# Mutations at the interface of an antibody Fv with a bacterial monooxygenase

The starting design was an antibody Fv of 221 residues, modelled against a bacterial antibiotic biosynthesis monooxygenase. It lay across a largely helical surface and an adjoining loop and strand.

Target sequence: MTIDRGILALLEAKPGKGEELAAFLEQGRALAAAEEGTVTWYAFKVSDTTYGIFDTFANEDGRQAHLTGAIPTALGNVAPDLLATDPDIRPVDVIAVK

Starting design: VH: QVQLQQSDAELVKPGASVKISCKASGYNFTRNAYHWVKQKPEQGLEWIGYIFPRFDIIKYNEKFKGKATLTADKSSSTAYMQLNSLTSEDSAVYFCKMQYRDYWGQGTTLTVSS VL: DIVMTQSQKFMSTSLGNRVSVTCKASQNIQFLLAWFQQKPGQSPKTLIYSATKRKSGVPDRFTGSGSGTDFTLTINNVQSEDLAEYFCQQFLSNPFTFGGGTKLEIK

Predicted complex (target, then binder):
């Protein structure tokens, strides 16, 4: 299995909403664990207001399933209350994995 | 302000096609996905499908495959839904909706009269 | 497809009463359910997301409960502006299906 693609999603919280966003991302872990095509999934904090998700896939079917799955939909429901801007979703090519 | 503006109501004959538009303004069109929903009073709401213009993703509820065709024009920030081979069962209000924002279009009423 | 069932198509109540709208999923959808309100002549709007989380700006008399397969929207102290139709929608898998709707009337 070759892990050769991923998604980097950057999430900017509204002032004072970082902890609520972090709690939402923790709930996302169970949804990610149920996604057969998602090989790795990380939710992370950069600063009090900057968070993100990095995930990886072995093929495009897995990436497409994730992009159309439960996590992006749930994010869409919370975004108006928690995010200062729309999610910044970036497809990536994975250059190296150890 | 973020806004979804749909095209005007349509009155059409059976067998025709119609193309409903949903124009996004006040925001970056390609950073979102656009869902389409059908509403009939006796049948409630039905999810038709969505389009994610940035990734060229189009997914349909299998019930609407062949009936609906979703497209998008990035240069005009407009999502489209074409409905083919219209019958009276297609008479409904059709909504577009953003995935990452809680914005619905105002709805487009389609009347297919025999 | 995941079937979402709202068994009560119509409910009548009086101002100030408490009403509960139910929604049942044909399989476990975890917390991936939203409740929408649609007033006559308007587009739907979100009341509750993630089964229990009230959207900002929604009065606290609206509460969502449940997880898995059984979900409830409760309206305490019903007001005249609550005259609407209420829908659930699941977000676990395509197609993202709605319940059939429950129309609340004030008698």
């Amino acid at each position: 299995m070759t892990i050769d693609r991923g998604i980097l999603a950057l999430l900017e919280a509204k002032p004072g909403k970082g902890e609520e966003l972090a709690a939402f991302l923790e709930q996302g872990r169970a949804l990610a664990a149920a996604e057969e095509g998602t090989v790795t999934w990380y939710a992370f904090k950069v600063s009090d207001t900057t968070y993100g998700i990095f995930d990886t896939f072995a093929n495009e079917d897995g990436r497409q399933a994730h992009l159309t799955g439960a996590i992006p939909t749930a994010l869409g429901n919370v975004a108006p209350d928690l995010l200062a801007t729309d999610p910044d979703i970036r497809p990536v090519d994975v250059i190296a994995v150890k | 302000q973020v806004q979804l503006q749909q095209s005007d109501a349509e009155l059409v004959k059976p067998g025709a096609s119609v193309k409903i538009s949903c124009k996004a303004s006040g925001y970056n069109f390609t950073r979102n996905a656009y869902h389409w929903v059908k509403q009939k009073p006796e049948q409630g709401l039905e999810w038709i499908g969505y389009i994610f213009p940035r990734f060229d993703i189009i997914k349909y509820n299998e019930k609407f495959k062949g009936k609906a065709t979703l497209t998008a024009d990035k240069s005009s920030s407009t999502a489209y839904m074409q409905l083919n081979s219209l019958t009276s069962e297609d008479s409904a209000v059709y909504f577009c909706k953003m995935q990452y924002r809680d914005y619905w279009g105002q709805g487009t009423t389609l009347t297919v009269s025999s | 497809d995941i079937v979402m069932t709202q068994s009560q198509k119509f409910m009548s109540t009086s101002l100030g009463n408490r009403v509960s709208v139910t929604c049942k999923a044909s399989q476990n959808i975890q917390f991936l359910l939203a409740w929408f309100q649609q007033k006559p002549g308007q587009s739907p709007k979100t009341l509750i997301y993630s089964a229990t989380k009230r959207k900002s700006g929604v009065p606290d008399r609206f509460t969502g409960s449940g997880s898995g397969t059984d979900f409830t929207l409760t309206i305490n102290n019903v007001q005249s502006e609550d005259l609407a139709e209420y829908f659930c929608q699941q977000f676990l898998s395509n197609p993202f299906t709605f319940g059939g709707g429950t129309k609340l009337e004030i008698k």

All structures and outcomes described here are computed predictions, and none was tested experimentally. Numbering is sequential along each chain and follows no antibody scheme. Binder residues are marked VH or VL, and all others belong to the target.

VH Tyr27, VH Arg31 and VH Arg101 gathered around Asp86 in the target loop, while VH Arg54 hydrogen-bonded to the backbone of Ile89. VH Tyr50, VH Phe55 and VH Ile57 covered the helical patch formed by Gln64, Leu67 and Thr68, and VH Tyr100 lay against Pro72, Pro87 and Ile89. The light chain met helical residues, including Gln27, Leu31, Thr73, Asn77 and Asp81. Each trial was built on and compared with the best design so far, called the reference.

## Trial 1: leucine in place of VH Phe52

The VH Leu52 variant behaved in the model as an improved binder and became the reference. The phenylalanine, in CDR-H2, had made no steady target contact, and leucine only grazed Leu67. Elsewhere, VH Tyr100 exchanged Ile89 for Ala79, and VL Tyr49 gained packing against Asp81. The smaller side chain may have helped indirectly, by letting the Fv settle differently.

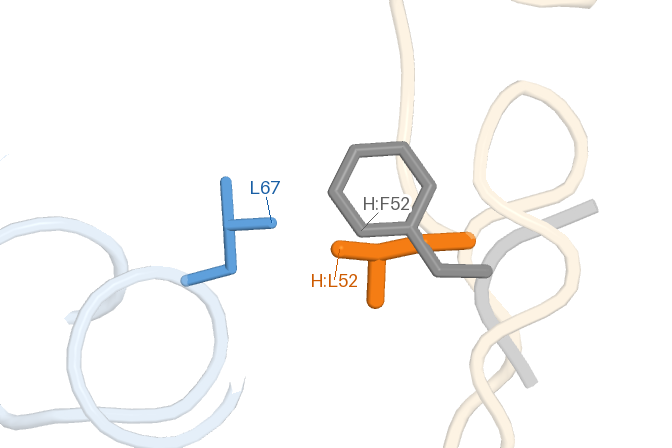
Leucine (orange) in place of VH Phe52 (gray), with target Leu67 (blue). Here and below, any dashes link polar atoms that lie close in one sampled model; only those that persist from model to model count as bonds in the text.

## Trial 2: isoleucine in place of VL Leu32

The VL Ile32 variant was predicted to bind about as well as the reference and was not kept. Both isomers rested against Leu31 and Ala74 from CDR-L1, and VH Gln99 gained contact with Thr73. This small hydrophobic patch appeared to accept either branching pattern.

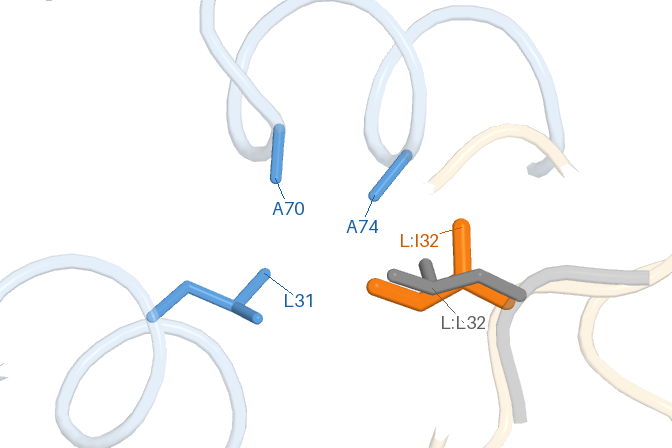
Isoleucine in place of VL Leu32, with target Leu31, Ala70 and Ala74.

## Trial 3: valine in place of VH Ile57

With VH Val57, binding was expected to persist essentially unchanged, and the reference stood. The shorter CDR-H2 side chain kept Gln64 but no longer reached Leu67. That residue instead met VH Leu52 and formed a backbone hydrogen bond with VH Tyr50, while VH Tyr100 regained Ile89. These gains may have offset the missing carbon.

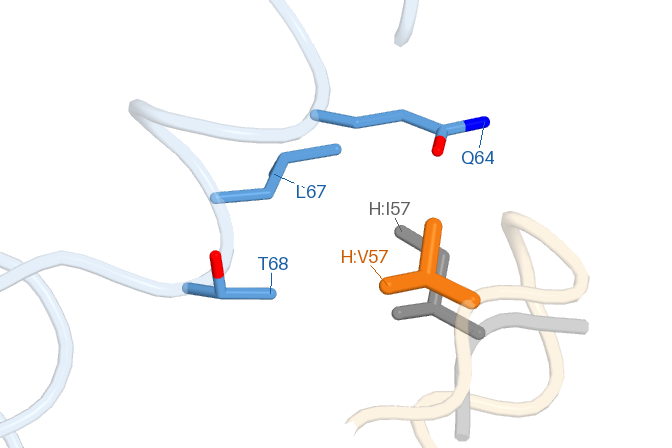
Valine in place of VH Ile57, with target Gln64, Leu67 and Thr68.

## Trial 4: arginine in place of VH Asn32 and phenylalanine in place of VH Tyr50

The variant with VH Arg32 and VH Phe50 behaved in the model as a severely compromised binder and was discarded. In CDR-H1, arginine turned a hydrogen bond with Asp86 into a salt bridge, and in CDR-H2, phenylalanine stayed against Thr68. VH Arg31 lost its packing against Asp88 and bonded to the Pro87 backbone, while VH Gln99 traded a hydrogen bond to the Pro72 backbone for contact with Gly76.

Another long, positive side chain may have crowded the arginines already around Asp86, but removal of the tyrosine hydroxyl could also have mattered. Neither mutation was tried alone.

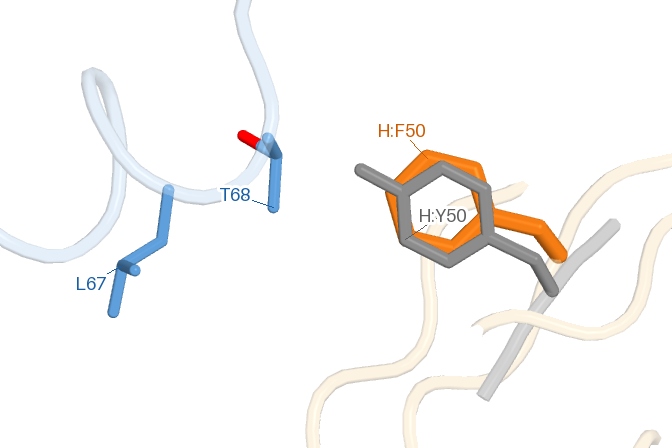
Phenylalanine in place of VH Tyr50, with target Leu67 and Thr68.

## Trial 5: lysine in place of VH Arg31

The VH Lys31 variant was predicted to bind less avidly than the reference and was dropped. The CDR-H1 arginine had hydrogen-bonded to the Asp86 backbone and lain against Asp86 and Asp88. Lysine kept only the packing against Asp86, and VH Asn32 lost its hydrogen bond to that residue. Preserving the positive charge was evidently not enough to preserve this arrangement.

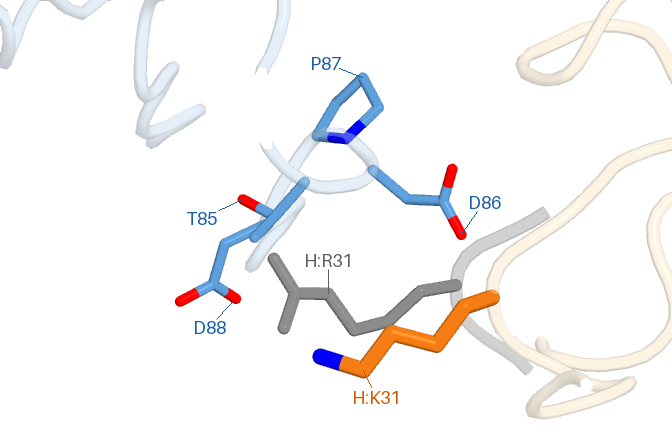
Lysine in place of VH Arg31, with target Thr85, Asp86, Pro87 and Asp88.

## Trial 6: aspartate in place of VL Phe91

When VL Asp91 was introduced, binding was expected to weaken, so phenylalanine stayed. The original CDR-L3 residue had covered Thr73 and Asn77 and made a backbone hydrogen bond to Thr73. Aspartate still touched Thr73 but lost that bond, and formed one with Asn77. The new bond probably did not repay the loss of aromatic surface and the cost of partly burying a charge.

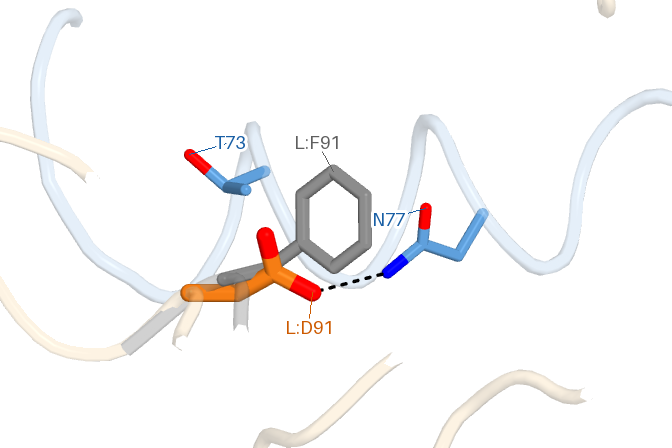
Aspartate in place of VL Phe91, with target Thr73 and Asn77.

## Trial 7: arginine in place of VL Lys55

The VL Arg55 variant was modelled as an improved binder and became the reference. The CDR-L2 lysine had scarcely reached Asp81. Arginine formed a salt bridge with it, hydrogen-bonded to the Asn77 backbone and lay against Pro80. VL Ser56 lost a hydrogen bond to Asp81, while VH Arg31 gained a salt bridge with Asp88. Arginine's longer reach and broad guanidinium group probably let it engage the acid and the helix backbone together.

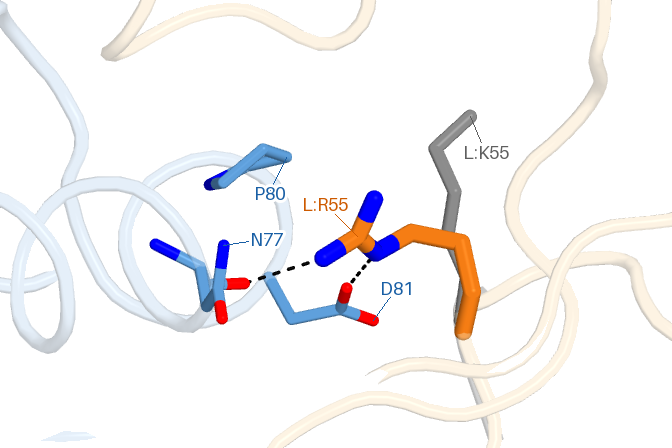
Arginine in place of VL Lys55, with target Asn77, Pro80 and Asp81.

## Trial 8: tryptophan in place of VL Phe31

The VL Trp31 variant was predicted to bind about as well as the reference, which remained in place. Phenylalanine in CDR-L1 had touched only Gln27, whereas the larger indole also reached Phe24, Leu31 and Ala74. The contacts did not explain why this wider hydrophobic coverage brought no clear benefit.

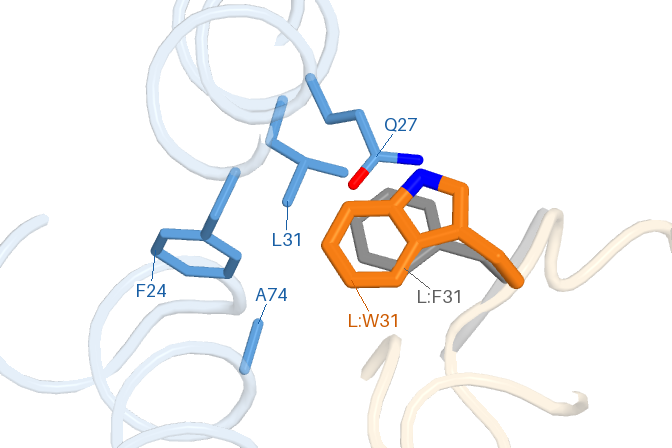
Tryptophan in place of VL Phe31, with target Phe24, Gln27, Leu31 and Ala74.

## Trial 9: valine in place of VH Tyr50 and tryptophan in place of VL Phe31

When VH Val50 and VL Trp31 were applied together, binding was expected to strengthen, and both entered the reference. Tryptophan covered the same patch as before. Valine gave up the tyrosine's hydrogen bond to the Thr68 backbone and only brushed that residue. Nearby in CDR-H2, VH Leu52 settled against Leu67, VH Arg54 against Arg90 and VH Phe55 against Ile7. Hydrogen bonds from VH Asn32 to Asp86 and from VL Phe91 to Thr73 disappeared, as did contact between VL Leu32 and Ala74.

Because tryptophan alone had been neutral, valine appeared to contribute, perhaps by giving CDR-H2 room to sit closer. Whether it would have helped without tryptophan was not established.

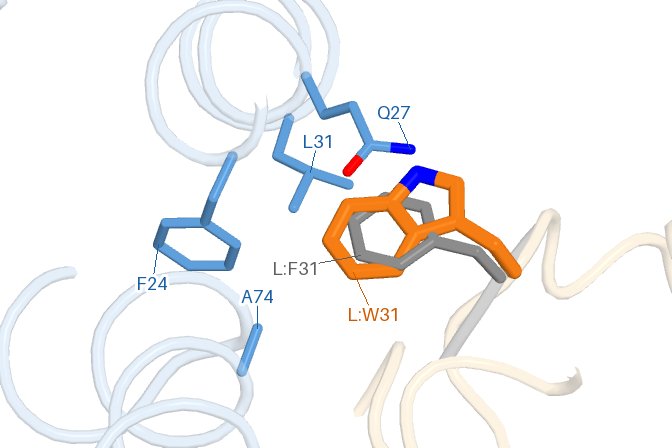
Tryptophan in place of VL Phe31, shown beside target Phe24, Gln27, Leu31 and Ala74.

## Trial 10: glutamate in place of VH Asp102

The VH Glu102 variant behaved in the model as a binder equivalent to the reference and was not adopted. The longer CDR-H3 acid kept little of aspartate's contact with Pro80, while VH Arg101 added packing against Asp86. Neither acid formed a salt bridge with the target, which may explain why length mattered little.

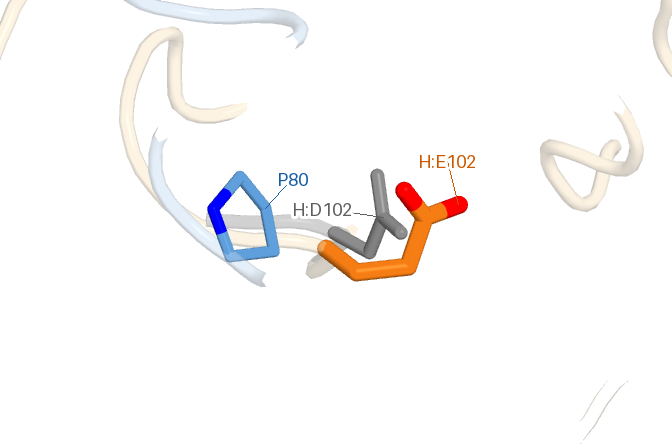
Glutamate in place of VH Asp102, with target Pro80.

## Trial 11: isoleucine in place of VH Arg54 and asparagine in place of VL Arg55

The variant with VH Ile54 and VL Asn55 was predicted to bind less avidly than the reference, so both arginines stayed. Isoleucine lost the salt bridge with Asp88, the hydrogen bond to the Ile89 backbone and the packing against Arg90. Asparagine lost the bonds to Asn77 and Asp81 and only skimmed Pro80 and Asp81. VH Tyr27 also stopped packing against Asp86, and VL Ser56 lost its backbone hydrogen bond to Asp81. Removing charged partners from both acidic sites was a plausible cause, although each mutation's share was unknown.

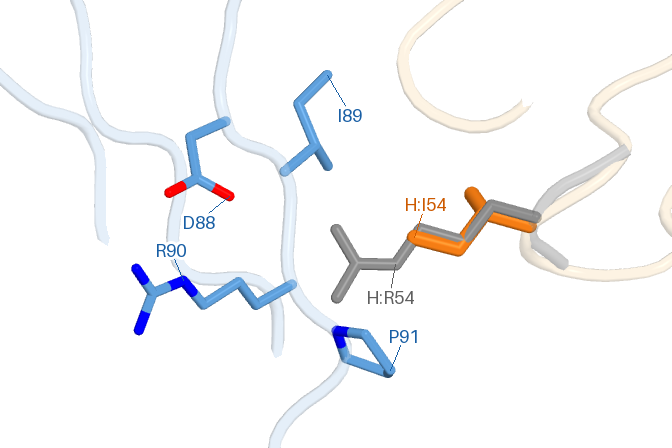
Isoleucine in place of VH Arg54, with target Asp88, Ile89, Arg90 and Pro91.

## Trial 12: isoleucine in place of VH Arg31

With VH Ile31, predicted binding remained about the same, and the reference was retained. Isoleucine made only glancing contact with Asp86 and Pro87, giving up arginine's bond to the Asp86 backbone and its salt bridge with Asp88. The contacts did not explain why this was tolerated when lysine had not been, although the reference had changed in between.

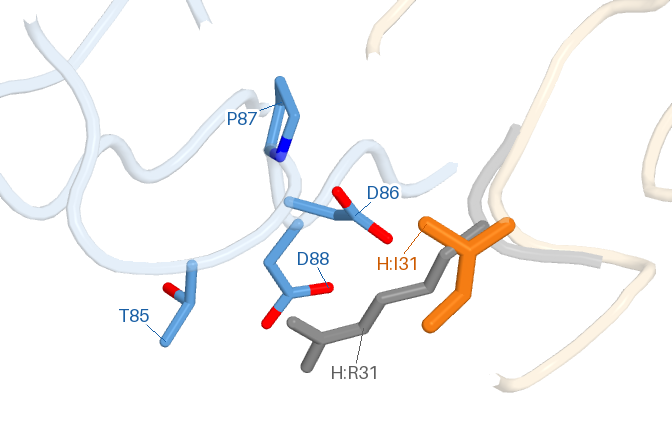
Isoleucine in place of VH Arg31, with target Thr85, Asp86, Pro87 and Asp88.

## Trial 13: arginine in place of VL Tyr49

The VL Arg49 variant was modelled as equivalent to the reference and was not carried forward. At this framework position, arginine preserved the packing against Asn77, Val78 and Asp81 and added salt bridges with Glu20 and Asp81. VH Asn32 also regained its bond to Asp86. The cost of stripping water from the charged groups may have cancelled these gains.

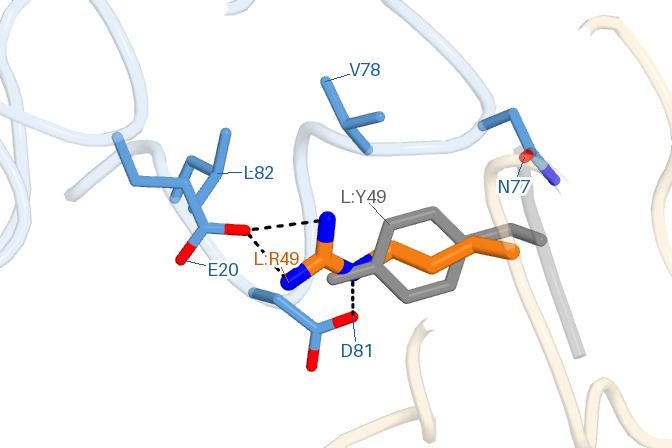
Arginine in place of VL Tyr49, with target Glu20, Asn77, Val78 and Asp81.

## Trial 14: valine in place of VH Phe55

The VH Val55 variant was expected to bind about as well as the reference and was set aside. The CDR-H2 ring had spanned Ile7, Leu67, Ile89 and Pro91, whereas valine reached only Pro91. A new salt bridge between VL Lys53 and Glu20 may have compensated, or the ring may have contributed less than its contacts suggested.

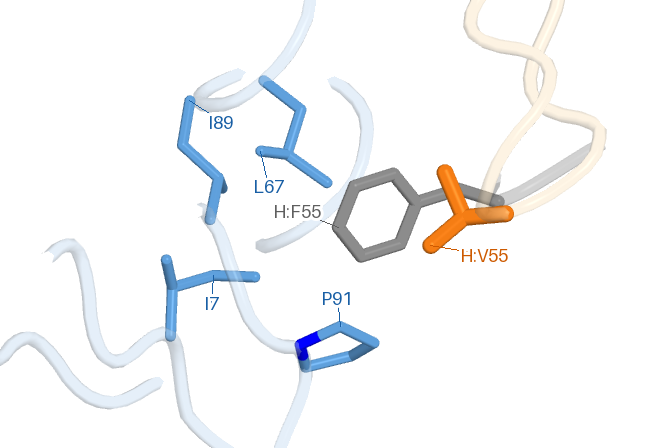
Valine in place of VH Phe55, with target Ile7, Leu67, Ile89 and Pro91.

## Trial 15: tyrosine in place of VH Arg31

When VH Tyr31 was introduced, binding was predicted to persist largely unchanged, and arginine was kept. Tyrosine lost the interactions with Asp86 and Asp88 and only grazed Pro87, while VH Arg54 lost contact with Arg90. As with isoleucine, this suggested that VH Arg31 was dispensable in this reference.

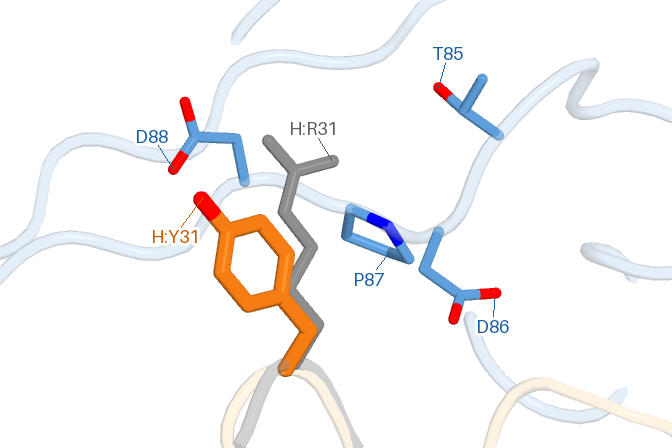
Tyrosine in place of VH Arg31, with target Thr85, Asp86, Pro87 and Asp88.

## The resulting design: VH Val50, VH Leu52, VL Trp31 and VL Arg55

The best design was that of trial 9, which also carried the mutations from trials 1 and 7. It was predicted to bind far better than the starting design, and its interface was modelled with confidence.

Final design: VH: QVQLQQSDAELVKPGASVKISCKASGYNFTRNAYHWVKQKPEQGLEWIGVILPRFDIIKYNEKFKGKATLTADKSSSTAYMQLNSLTSEDSAVYFCKMQYRDYWGQGTTLTVSS VL: DIVMTQSQKFMSTSLGNRVSVTCKASQNIQWLLAWFQQKPGQSPKTLIYSATKRRSGVPDRFTGSGSGTDFTLTINNVQSEDLAEYFCQQFLSNPFTFGGGTKLEIK

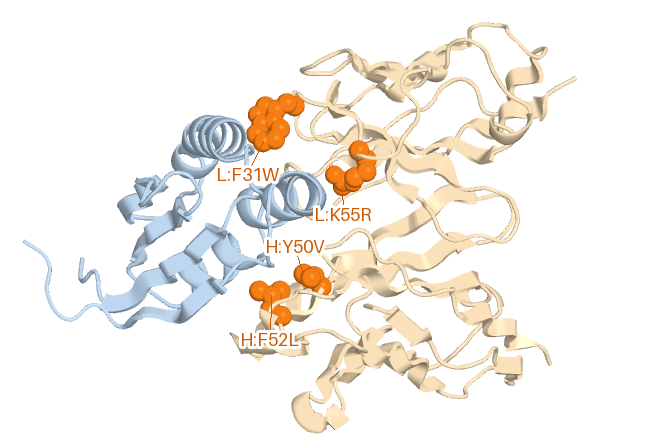
The whole final complex, with the target in pale blue, the binder in pale orange and the side chains that differ from the start as orange spheres.

## What the predictions favored for this target

The predictions favored a binder that met the target's aspartates with well-placed arginines and covered its helices with nonpolar side chains. The clearest case was arginine over lysine at VL 55, facing Asn77, Pro80 and Asp81. VH Arg54 and VH Arg101 paired with Asp88 and Asp86, although the former was changed only in combination and the latter, like the well-packed VH Tyr100, was never varied.

Along the helices, phenylalanine was favored over aspartate at VL 91. In CDR-H2, smaller aliphatic residues were preferred to aromatic ones at VH 52 (leucine) and, when accompanied by VL Trp31, at VH 50 (valine). VL 32, VL 49, VH 55, VH 57 and VH 102 tolerated the replacements tried, and VH 31 accepted isoleucine or tyrosine in the final background.

The changes to avoid were aspartate at VL 91, lysine at VH 31 (at least in the earlier background), joint removal of VH Arg54 and VL Arg55, and above all VH Arg32 combined with VH Phe50. An extra salt bridge or a wider contact patch did not by itself ensure better predicted binding.